# Shaping a minibinder against zinc finger BED domain-containing protein 4

The starting design is a 65-residue minibinder that lays two helices against a largely helical target, a sequence from zinc finger BED domain-containing protein 4 of Clupeocephala.

Target: MVRDALKVMKATLDKVKGMVEFFHKSTRATEKLKSTQRQMDMPELRLKQDCATRWNSTLYMLKRVLESKDAIISTLALINAHIDALDQEEWEALQETCTVLELFEQVTVEISSERYI

Starting design: SREERKIFYAILAALAALMERVRERYRRLRGGRNEEHREELRRLAREAQEIRDSLFRIMKEASEQ

Predicted complex (target, then binder):
């Protein structure tokens, strides 16, 4: 039910956090990611970690991971990393979650306008 | 599993629908100058913040465990 659905999402988010942490803790992995991004003509962007004190940090982490997806997958394969990889369904779940979080950010910004207070 | 993922998508869809309704009501009232419109806009802003905080708590708890 709802608890079981949250458990599935938690497992997926834990994989993403672990992957981001892996890159942050390894200079070799980070430099290889940048190299891979260069080869694919993608922006050389660092992955962002989730921050418990910023309400939108989960959104920003997911957006960066999704826009870097191809480079991340390629880099992990090249360095034979020993971390849990996301499958296609998990990547799709991240996209859907990001879409909803983007809507929340958009509405929050729009309503927070000083024009009506 | 696939069923659990479908339930999660349904939860996301419900939260998105709530936020869209808040945005639509806000847009109908924005630019209004009487006090009733301004009070309703303030109420809508609080509602949007509460929905956002609920989602943030859910996402935080999922990622903290």
């Amino acid at each position: 039910m709802v608890r079981d659905a949250l458990k599935v999402m938690k497992a997926t988010l834990d994989k993403v956090k672990g992957m981001v942490e892996f890159f942050h803790k390894s200079t070799r992995a980070t430099e290889k990611l940048k190299s891979t991004q260069r080869q694919m003509d993608m922006p050389e962007l660092r992955l962002k970690q989730d921050c418990a004190t910023r309400w939108n940090s989960t959104l920003y982490m997911l957006k960066r991971v999704l826009e870097s997806k191809d480079a991340i997958i390629s880099t992990l394969a090249l360095i034979n990393a020993h971390i849990d990889a996301l499958d296609q369904e998990e990547w799709e779940a991240l996209q859907e979650t990001c879409t909803v979080l983007e809507l929340f950010e958009q509405v929050t910004v729009e309503i927070s306008s000083e024009r009506y207070i | 599993s696939r069923e659990e993922r479908k339930i999660f998508y349904a939860i996301l869809a419900a939260l998105a629908a709530l936020m869209e309704r808040v945005r639509e009501r806000y847009r109908r009232l924005r630019g209004g100058r009487n006090e009733e419109h301004r009070e309703e806009l303030r109420r809508l802003a609080r509602e949007a913040q509460e929905i956002r905080d609920s989602l943030f708590r859910i996402m935080k708890e999922a990622s903290e465990q």

The binder's first helix runs from the target's N-terminal region past target Val100 and Phe104 to a salt bridge with target Glu110. Its second helix rests on target Leu6, Lys10, Trp55 and Phe104. All structures and outcomes here are model predictions, untested by experiment.

Each trial mutates the running best, initially the starting design, and is compared with it.

## Trial 1: R5Y/Y26W

Binder Arg5 forms a salt bridge with target Glu89, while binder Tyr26 lies against target Glu110, Ile111 and Tyr116. Is R5Y/Y26W predicted to help or hurt?

It helps greatly and becomes the running best. Tyr5 packs against target Val8, Glu89 and Ala93 and hydrogen-bonds to Thr12, while Trp26 rests on target Ile111. A ring that both packs and hydrogen-bonds may outweigh an exposed salt bridge, though either mutation could be responsible.

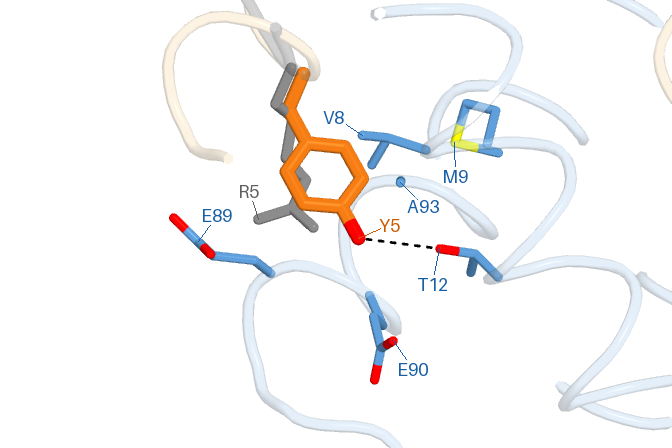
R5Y near target Val8, Thr12, Glu89 and Ala93, with the old side chain gray, the new one orange and target residues blue. Each close-up shows one of several predicted models, with close polar atoms joined by dashes; the discussion ignores those that don't recur across predictions.

## Trial 2: F8I/Y9H

Binder Phe8 covers target Leu6 and Met9, and binder Tyr9 touches target Ala93 and Glu96. Is F8I/Y9H predicted to bind better than the running best, worse, or the same?

Worse. Ile8 keeps target Met9 but trades Leu6 for Ala5 and Val8. His9 hydrogen-bonds to target Glu96 and leaves Ala93. Isoleucine may fill the nonpolar patch less well than a flat ring.

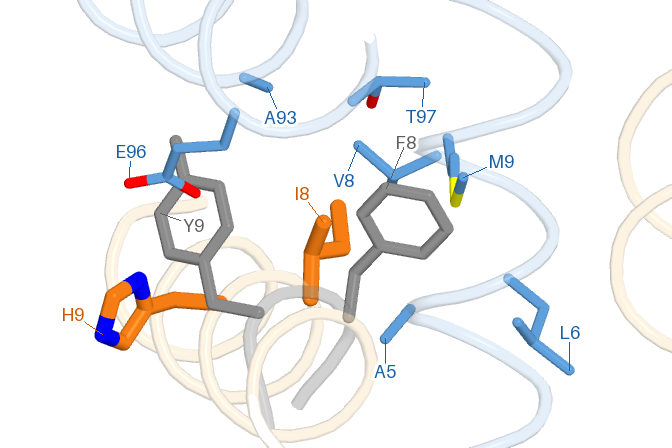
F8I/Y9H beside target Leu6, Met9, Ala93 and Glu96.

## Trial 3: A45E/I58V

In the second helix, Ala45 grazes target Ile111 and Ile58 rests on target Leu6. Is A45E/I58V a stronger binder in the model?

No, it is predicted to be weaker. Glu45 gains a salt bridge with target Arg115, and Val58 still reaches target Leu6. Placing a charge against nonpolar target Ile111, or shortening the side chain at 58, may cost more than the bridge returns.

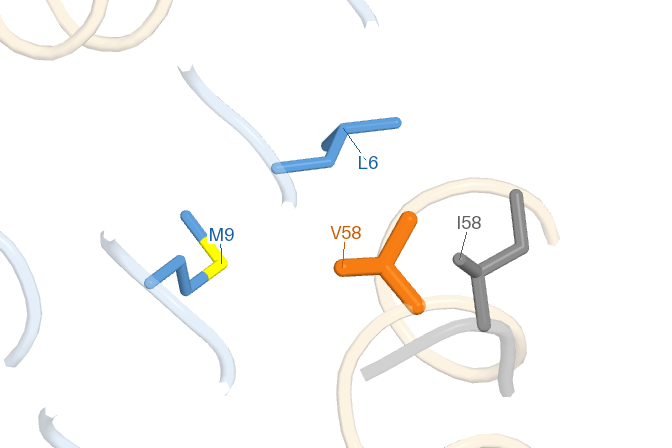
I58V beside target Leu6 and Met9.

## Trial 4: E20Y/R52L

Binder Glu20 leans on target Leu103, and binder Arg52 on target Trp55, Leu101 and Phe104. Does predicted binding get worse or better with E20Y/R52L?

Most likely neither, so the running best stays. Leu52 keeps the same partners, and Tyr20 only brushes target Leu103. Arginine's charge seems dispensable at 52.

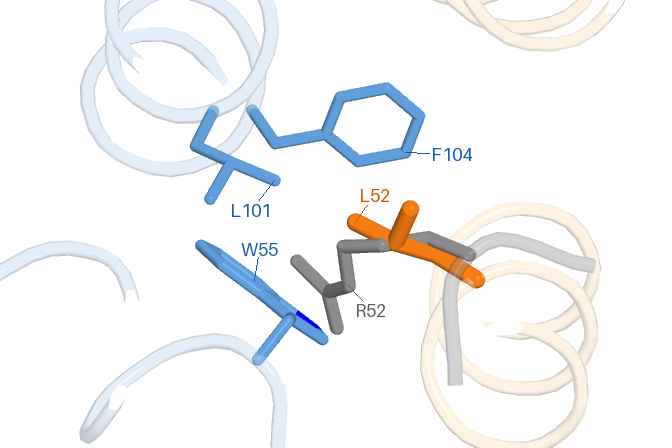
R52L with target Trp55, Leu101 and Phe104.

## Trial 5: L12I/A16E

Binder Leu12 contacts target Glu96, Thr97 and Val100, and binder Ala16 also meets that valine. Does L12I/A16E give better predicted affinity than the running best?

No, far poorer. The model finds no reliable placement, so the new contacts are unknown. Glutamate may be unwelcome on this nonpolar surface, and isoleucine, branching near the backbone, may fit less well than leucine.

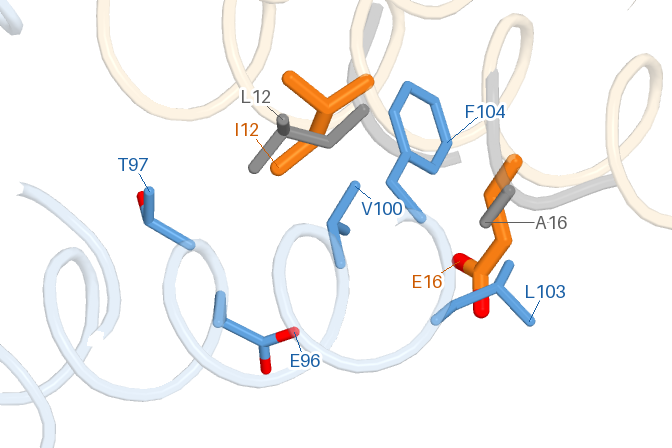
L12I/A16E with target Glu96, Thr97, Val100, Leu103 and Phe104.

## Trial 6: I7F/R27K

Binder Ile7 touches target Met1 and Ala5, while binder Arg27 forms a salt bridge with target Glu110. In the model, does I7F/R27K help or hurt?

It hurts badly. Phe7 keeps its neighbors and adds target Val2, but Lys27 makes no lasting contact. The lost bridge is a plausible cause: lysine keeps the charge but lacks arginine's reach and broad hydrogen-bonding tip.

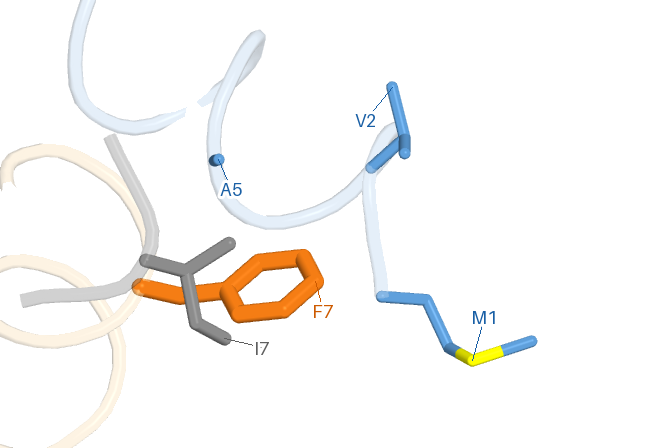
I7F against target Met1, Val2 and Ala5.

## Trial 7: F56L/K60F

Binder Phe56 sits against target Thr58, Thr97 and Leu101. Binder Lys60 pairs with target Asp50 and hydrogen-bonds to Thr58 and the Cys51 backbone. Should we expect F56L/K60F to bind better, worse, or the same?

Worse. Leu56 contacts target Trp55 instead, and Phe60 scarcely reaches target Thr58. A phenyl ring cannot replace lysine's polar bonds, which may explain the loss.

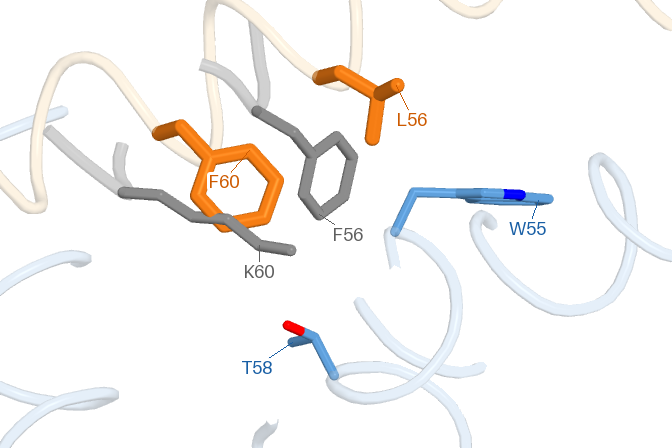
F56L/K60F near target Trp55 and Thr58, with the old binder superimposed on the new pose.

## Trial 8: R52E/F56D/A62V

Binder Arg52 lies on target Trp55, Leu101 and Phe104; binder Phe56 on target Thr58, Thr97 and Leu101; and binder Ala62 on target Lys10. Is R52E/F56D/A62V predicted to be a stronger binder?

Yes, stronger, and it becomes the running best. The binder shifts position. Glu52 forms a salt bridge with target Arg54 and hydrogen-bonds to Trp55, whose backbone bonds to binder Asp56. Val62 reaches target Leu6, Met9, Lys10 and Leu13. Acids plausibly suit this positively charged spot, but valine's added packing could matter too.

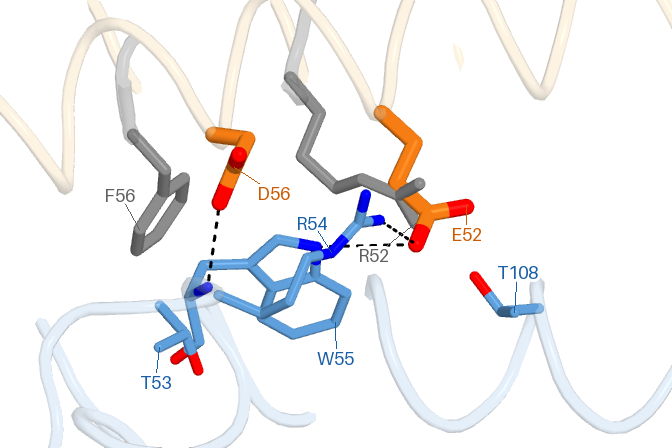
R52E/F56D near target Arg54 and Trp55, with the old binder superimposed on the new pose.

## Trial 9: E20R/L55P/E64A

Binder Glu20 touches target Leu103, binder Leu55 nestles against target Trp55, Leu101 and Phe104, and binder Glu64 makes a backbone hydrogen bond with target Lys10. Does E20R/L55P/E64A make modelled binding worse or better?

Much worse, most likely, and no dependable complex emerges. Proline is the leading suspect, since it disrupts helices and here replaces a well-packed leucine.

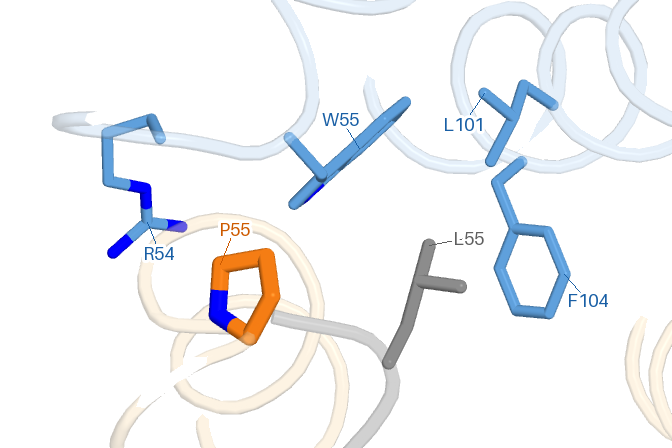
L55P near target Trp55, Leu101 and Phe104, with the variant superimposed on the earlier pose.

## Trial 10: F8H/Y9R/E20D

Binder Phe8 covers target Leu6 and Met9, binder Tyr9 meets target Ala93 and Glu96, and binder Glu20 touches target Leu103. Does F8H/Y9R/E20D improve predicted affinity?

No, it is much poorer. Arg9 gains a salt bridge with target Glu96, but His8 retains only target Met9 and Asp20 nearly leaves target Leu103. The bridge apparently cannot offset the thinner nonpolar packing.

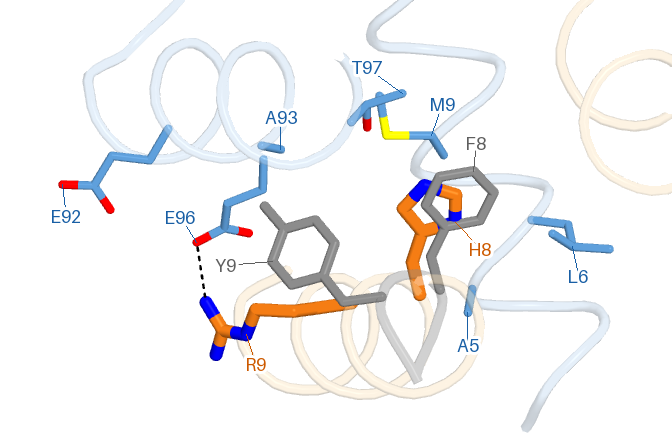
F8H/Y9R beside target Leu6, Met9, Ala93 and Glu96.

## Trial 11: F8L/L12V/D56F

Binder Phe8 rests on target Leu6 and Met9, binder Leu12 on target Val100, and binder Asp56 on target Arg54 and Trp55. Is F8L/L12V/D56F expected to help or hurt?

It hurts severely. Leu8 loses target Leu6, though Val12 keeps target Val100. Phe56 touches target Trp55 without the hydrogen bond or the Arg54 contact. Smaller nonpolar side chains and the missing acid could each contribute.

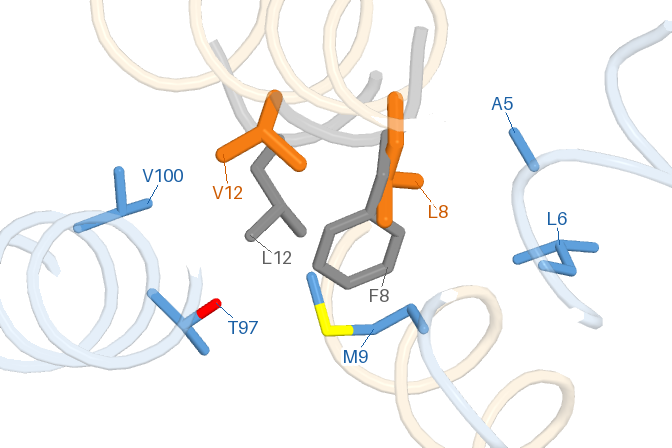
F8L/L12V with target Leu6, Met9, Thr97 and Val100.

## Trial 12: Y9F/W26M

Binder Tyr9 hydrogen-bonds to the backbone of target Ala93, and binder Trp26 lies on target Ile111 and Glu114. Is predicted binding with Y9F/W26M better, worse, or the same?

About the same, so neither mutation is kept. Phe9 packs against target Ala93, Glu96 and Thr97, and Met26 against target Ile111 and Tyr116. Neither the tyrosine hydroxyl nor the tryptophan ring appears essential.

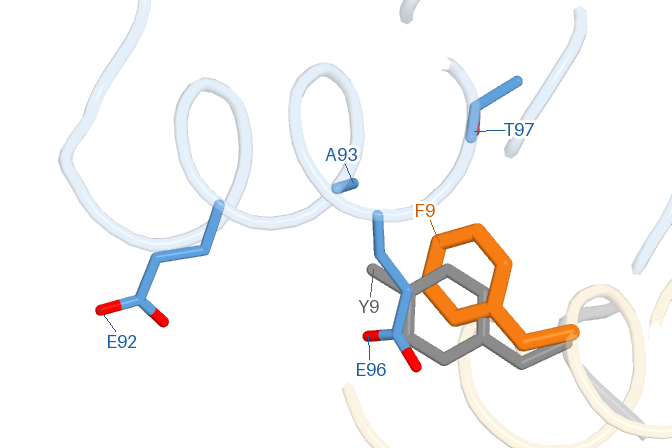
Y9F near target Ala93, Glu96 and Thr97.

## Trial 13: Y5N/W26R/V62I

Binder Tyr5 spans target Val8, Met9, Thr12, Glu89 and Ala93. Binder Trp26 covers target Ile111 and Glu114, and binder Val62 meets target Leu6, Met9, Lys10 and Leu13. Is Y5N/W26R/V62I a stronger binder, as modelled?

No, it is predicted to be far weaker, with no trustworthy placement. Swapping both rings for polar side chains probably strips packing from both ends of the first helix.

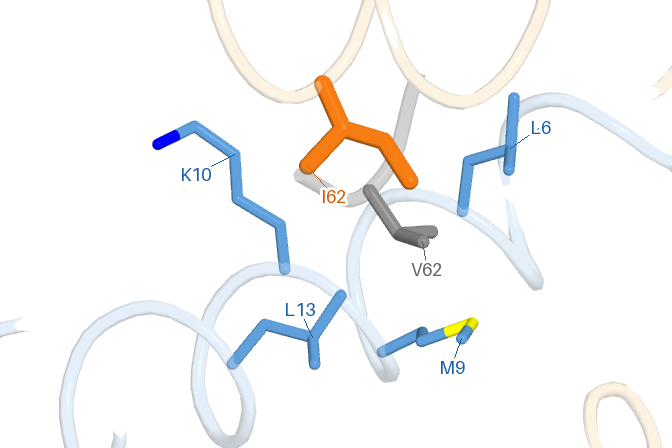
V62I among target Leu6, Met9, Lys10 and Leu13.

## Trial 14: A16E/W26F

Binder Ala16 now faces target Phe104, while binder Trp26 contacts target Ile111 and Glu114. Does predicted binding get worse or better with A16E/W26F?

Far worse, most likely. Phe26 keeps both partners and adds target Tyr116, whereas Glu16 leaves target Phe104 for Val100 and Leu103. As in trial 5, a charge on this nonpolar surface is suspect, though A16E is not tested alone.

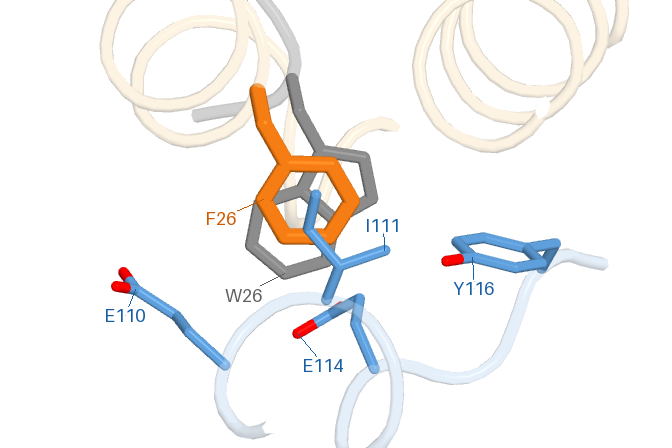
W26F beside target Ile111, Glu114 and Tyr116.

## Trial 15: F8N/V62I

Binder Phe8 and Val62 both touch target Leu6 and Met9, and the valine also reaches target Lys10 and Leu13. Does F8N/V62I give better computed affinity than the running best?

No, poorer. Asn8 touches only target Ala5, Ile62 loses target Leu13, and binder Tyr5 slips off target Val8 and Met9. Removing the phenyl ring probably loosens this whole nonpolar cluster.

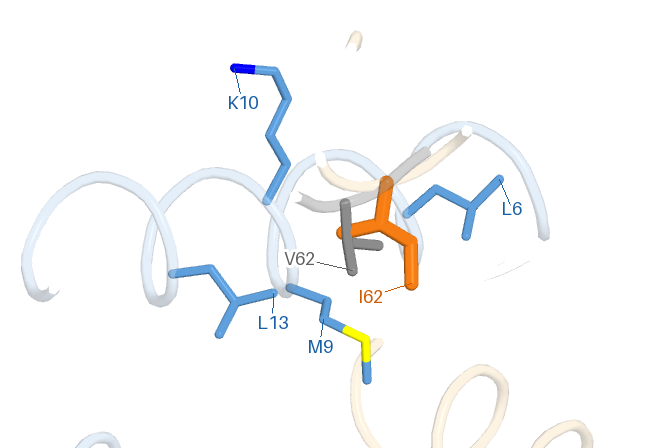
V62I with target Leu6, Met9, Lys10 and Leu13.

## Trial 16: Y9N/V62W

Binder Tyr9 contacts target Ala93 and Glu96, and binder Val62 sits among target Leu6, Met9, Lys10 and Leu13. Is Y9N/V62W predicted to help or hurt?

Neither, and the running best stands. Asn9 hydrogen-bonds to target Thr97 and the Ala93 backbone. Trp62 extends to target Thr58, Leu62, Leu94 and Thr97, while binder Tyr5 loses its bond to target Thr12. Position 62 evidently has room for bulk, but gains and losses may cancel.

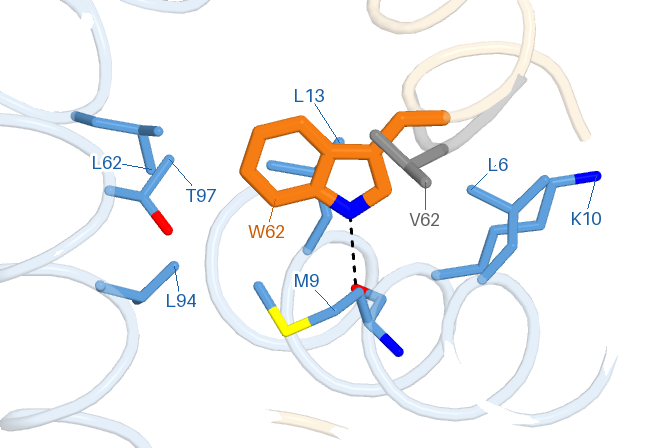
V62W among target Met9, Leu13, Leu62, Leu94 and Thr97.

## Trial 17: L55Q/E61Q

Binder Leu55 fits against target Trp55, Leu101 and Phe104, and binder Glu61 touches target Leu6. Is L55Q/E61Q predicted to bind better, worse, or the same?

Worse. Both glutamines keep the old partners, so contacts alone do not explain it. Burying a polar amide among the nonpolar neighbors of position 55 may be the cost.

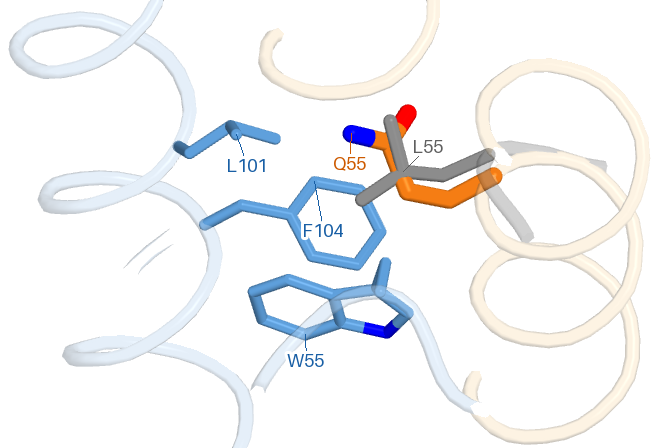
L55Q against target Trp55, Leu101 and Phe104.

## Trial 18: S1Y/R2Y

Binder Ser1 skims target Val8 and Glu89, and binder Arg2 makes a backbone hydrogen bond with that glutamate. Is S1Y/R2Y expected to be a stronger binder?

No, it should bind about as well, and is not kept. Both tyrosines merely brush target Glu89, suggesting that rings at this tip find little to pack against.

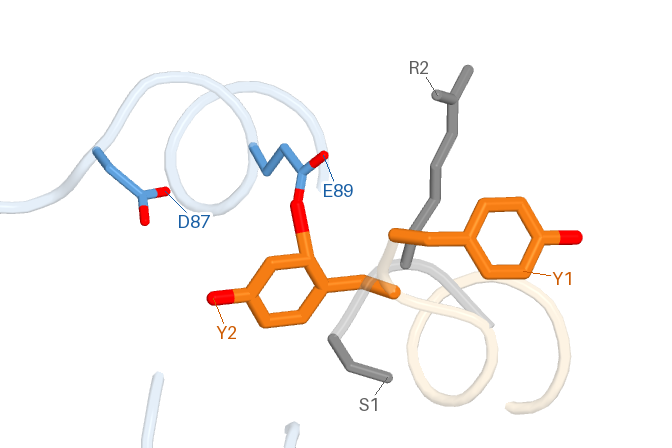
S1Y/R2Y near target Asp87 and Glu89, with the old binder superimposed on the new pose.

## Trial 19: Y9L/S63D

Binder Tyr9 touches target Ala93 and Glu96, and binder Ser63 makes a backbone hydrogen bond with target Lys17. Does modelled binding get worse or better with Y9L/S63D?

Better, most likely, making this the running best. Leu9 packs against target Glu96 and Thr97. Asp63 forms a salt bridge with target Lys17 and a backbone hydrogen bond with Lys10. An acid plausibly suits these lysines, although leucine may share the credit.

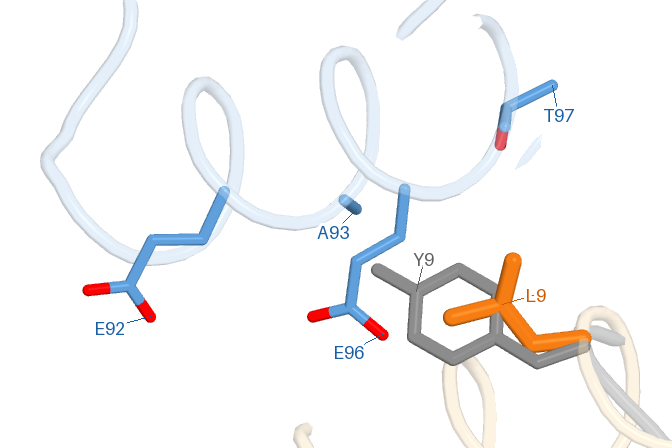
Y9L near target Ala93, Glu96 and Thr97.

## What this target wants from a binder

The best design overall carries R5Y/Y9L/Y26W/R52E/F56D/A62V/S63D. It is predicted to bind far better than the start, with a confidently modelled interface.

Final design: SREEYKIFLAILAALAALMERVRERWRRLRGGRNEEHREELRRLAREAQEIEDSLDRIMKEVDEQ

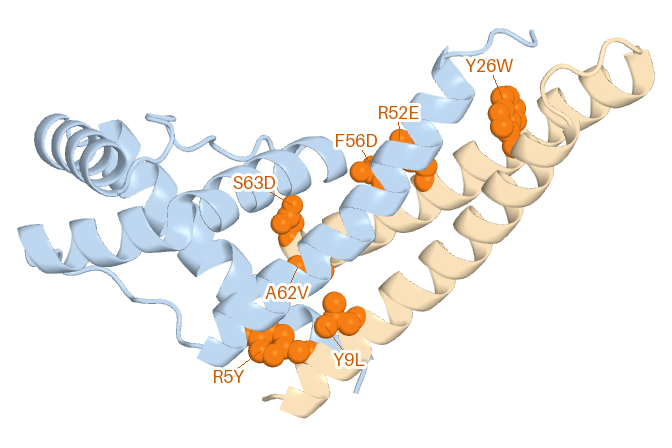
The final complex, with the target pale blue, the binder pale orange and side chains that differ from the start as orange spheres.

Because the mutations come in groups, these preferences are inferences. The predictions favor a nonpolar core: binder Phe8 on target Leu6 and Met9, binder Leu12 on target Val100, a small residue at 16 facing target Phe104, and binder Leu55 against target Trp55, Leu101 and Phe104. Flanking it, they favor tyrosine at 5 and a large nonpolar side chain at 26, over target Ile111.

Around the edges they favor complementary polar groups: binder Arg27 for target Glu110, acids at 52 and 56 near target Arg54 and Trp55, and aspartate at 63 for target Lys17. Binder positions 9 and 62 accept some variety, with leucine and valine in the best design, while rings at 1 and 2 add little.

The predictions argue against replacing binder Phe8, Leu12 or Arg27, placing glutamate at 16, and putting proline or a polar side chain at 55. Extra contacts or a new salt bridge are not enough by themselves, especially where nonpolar packing is given up.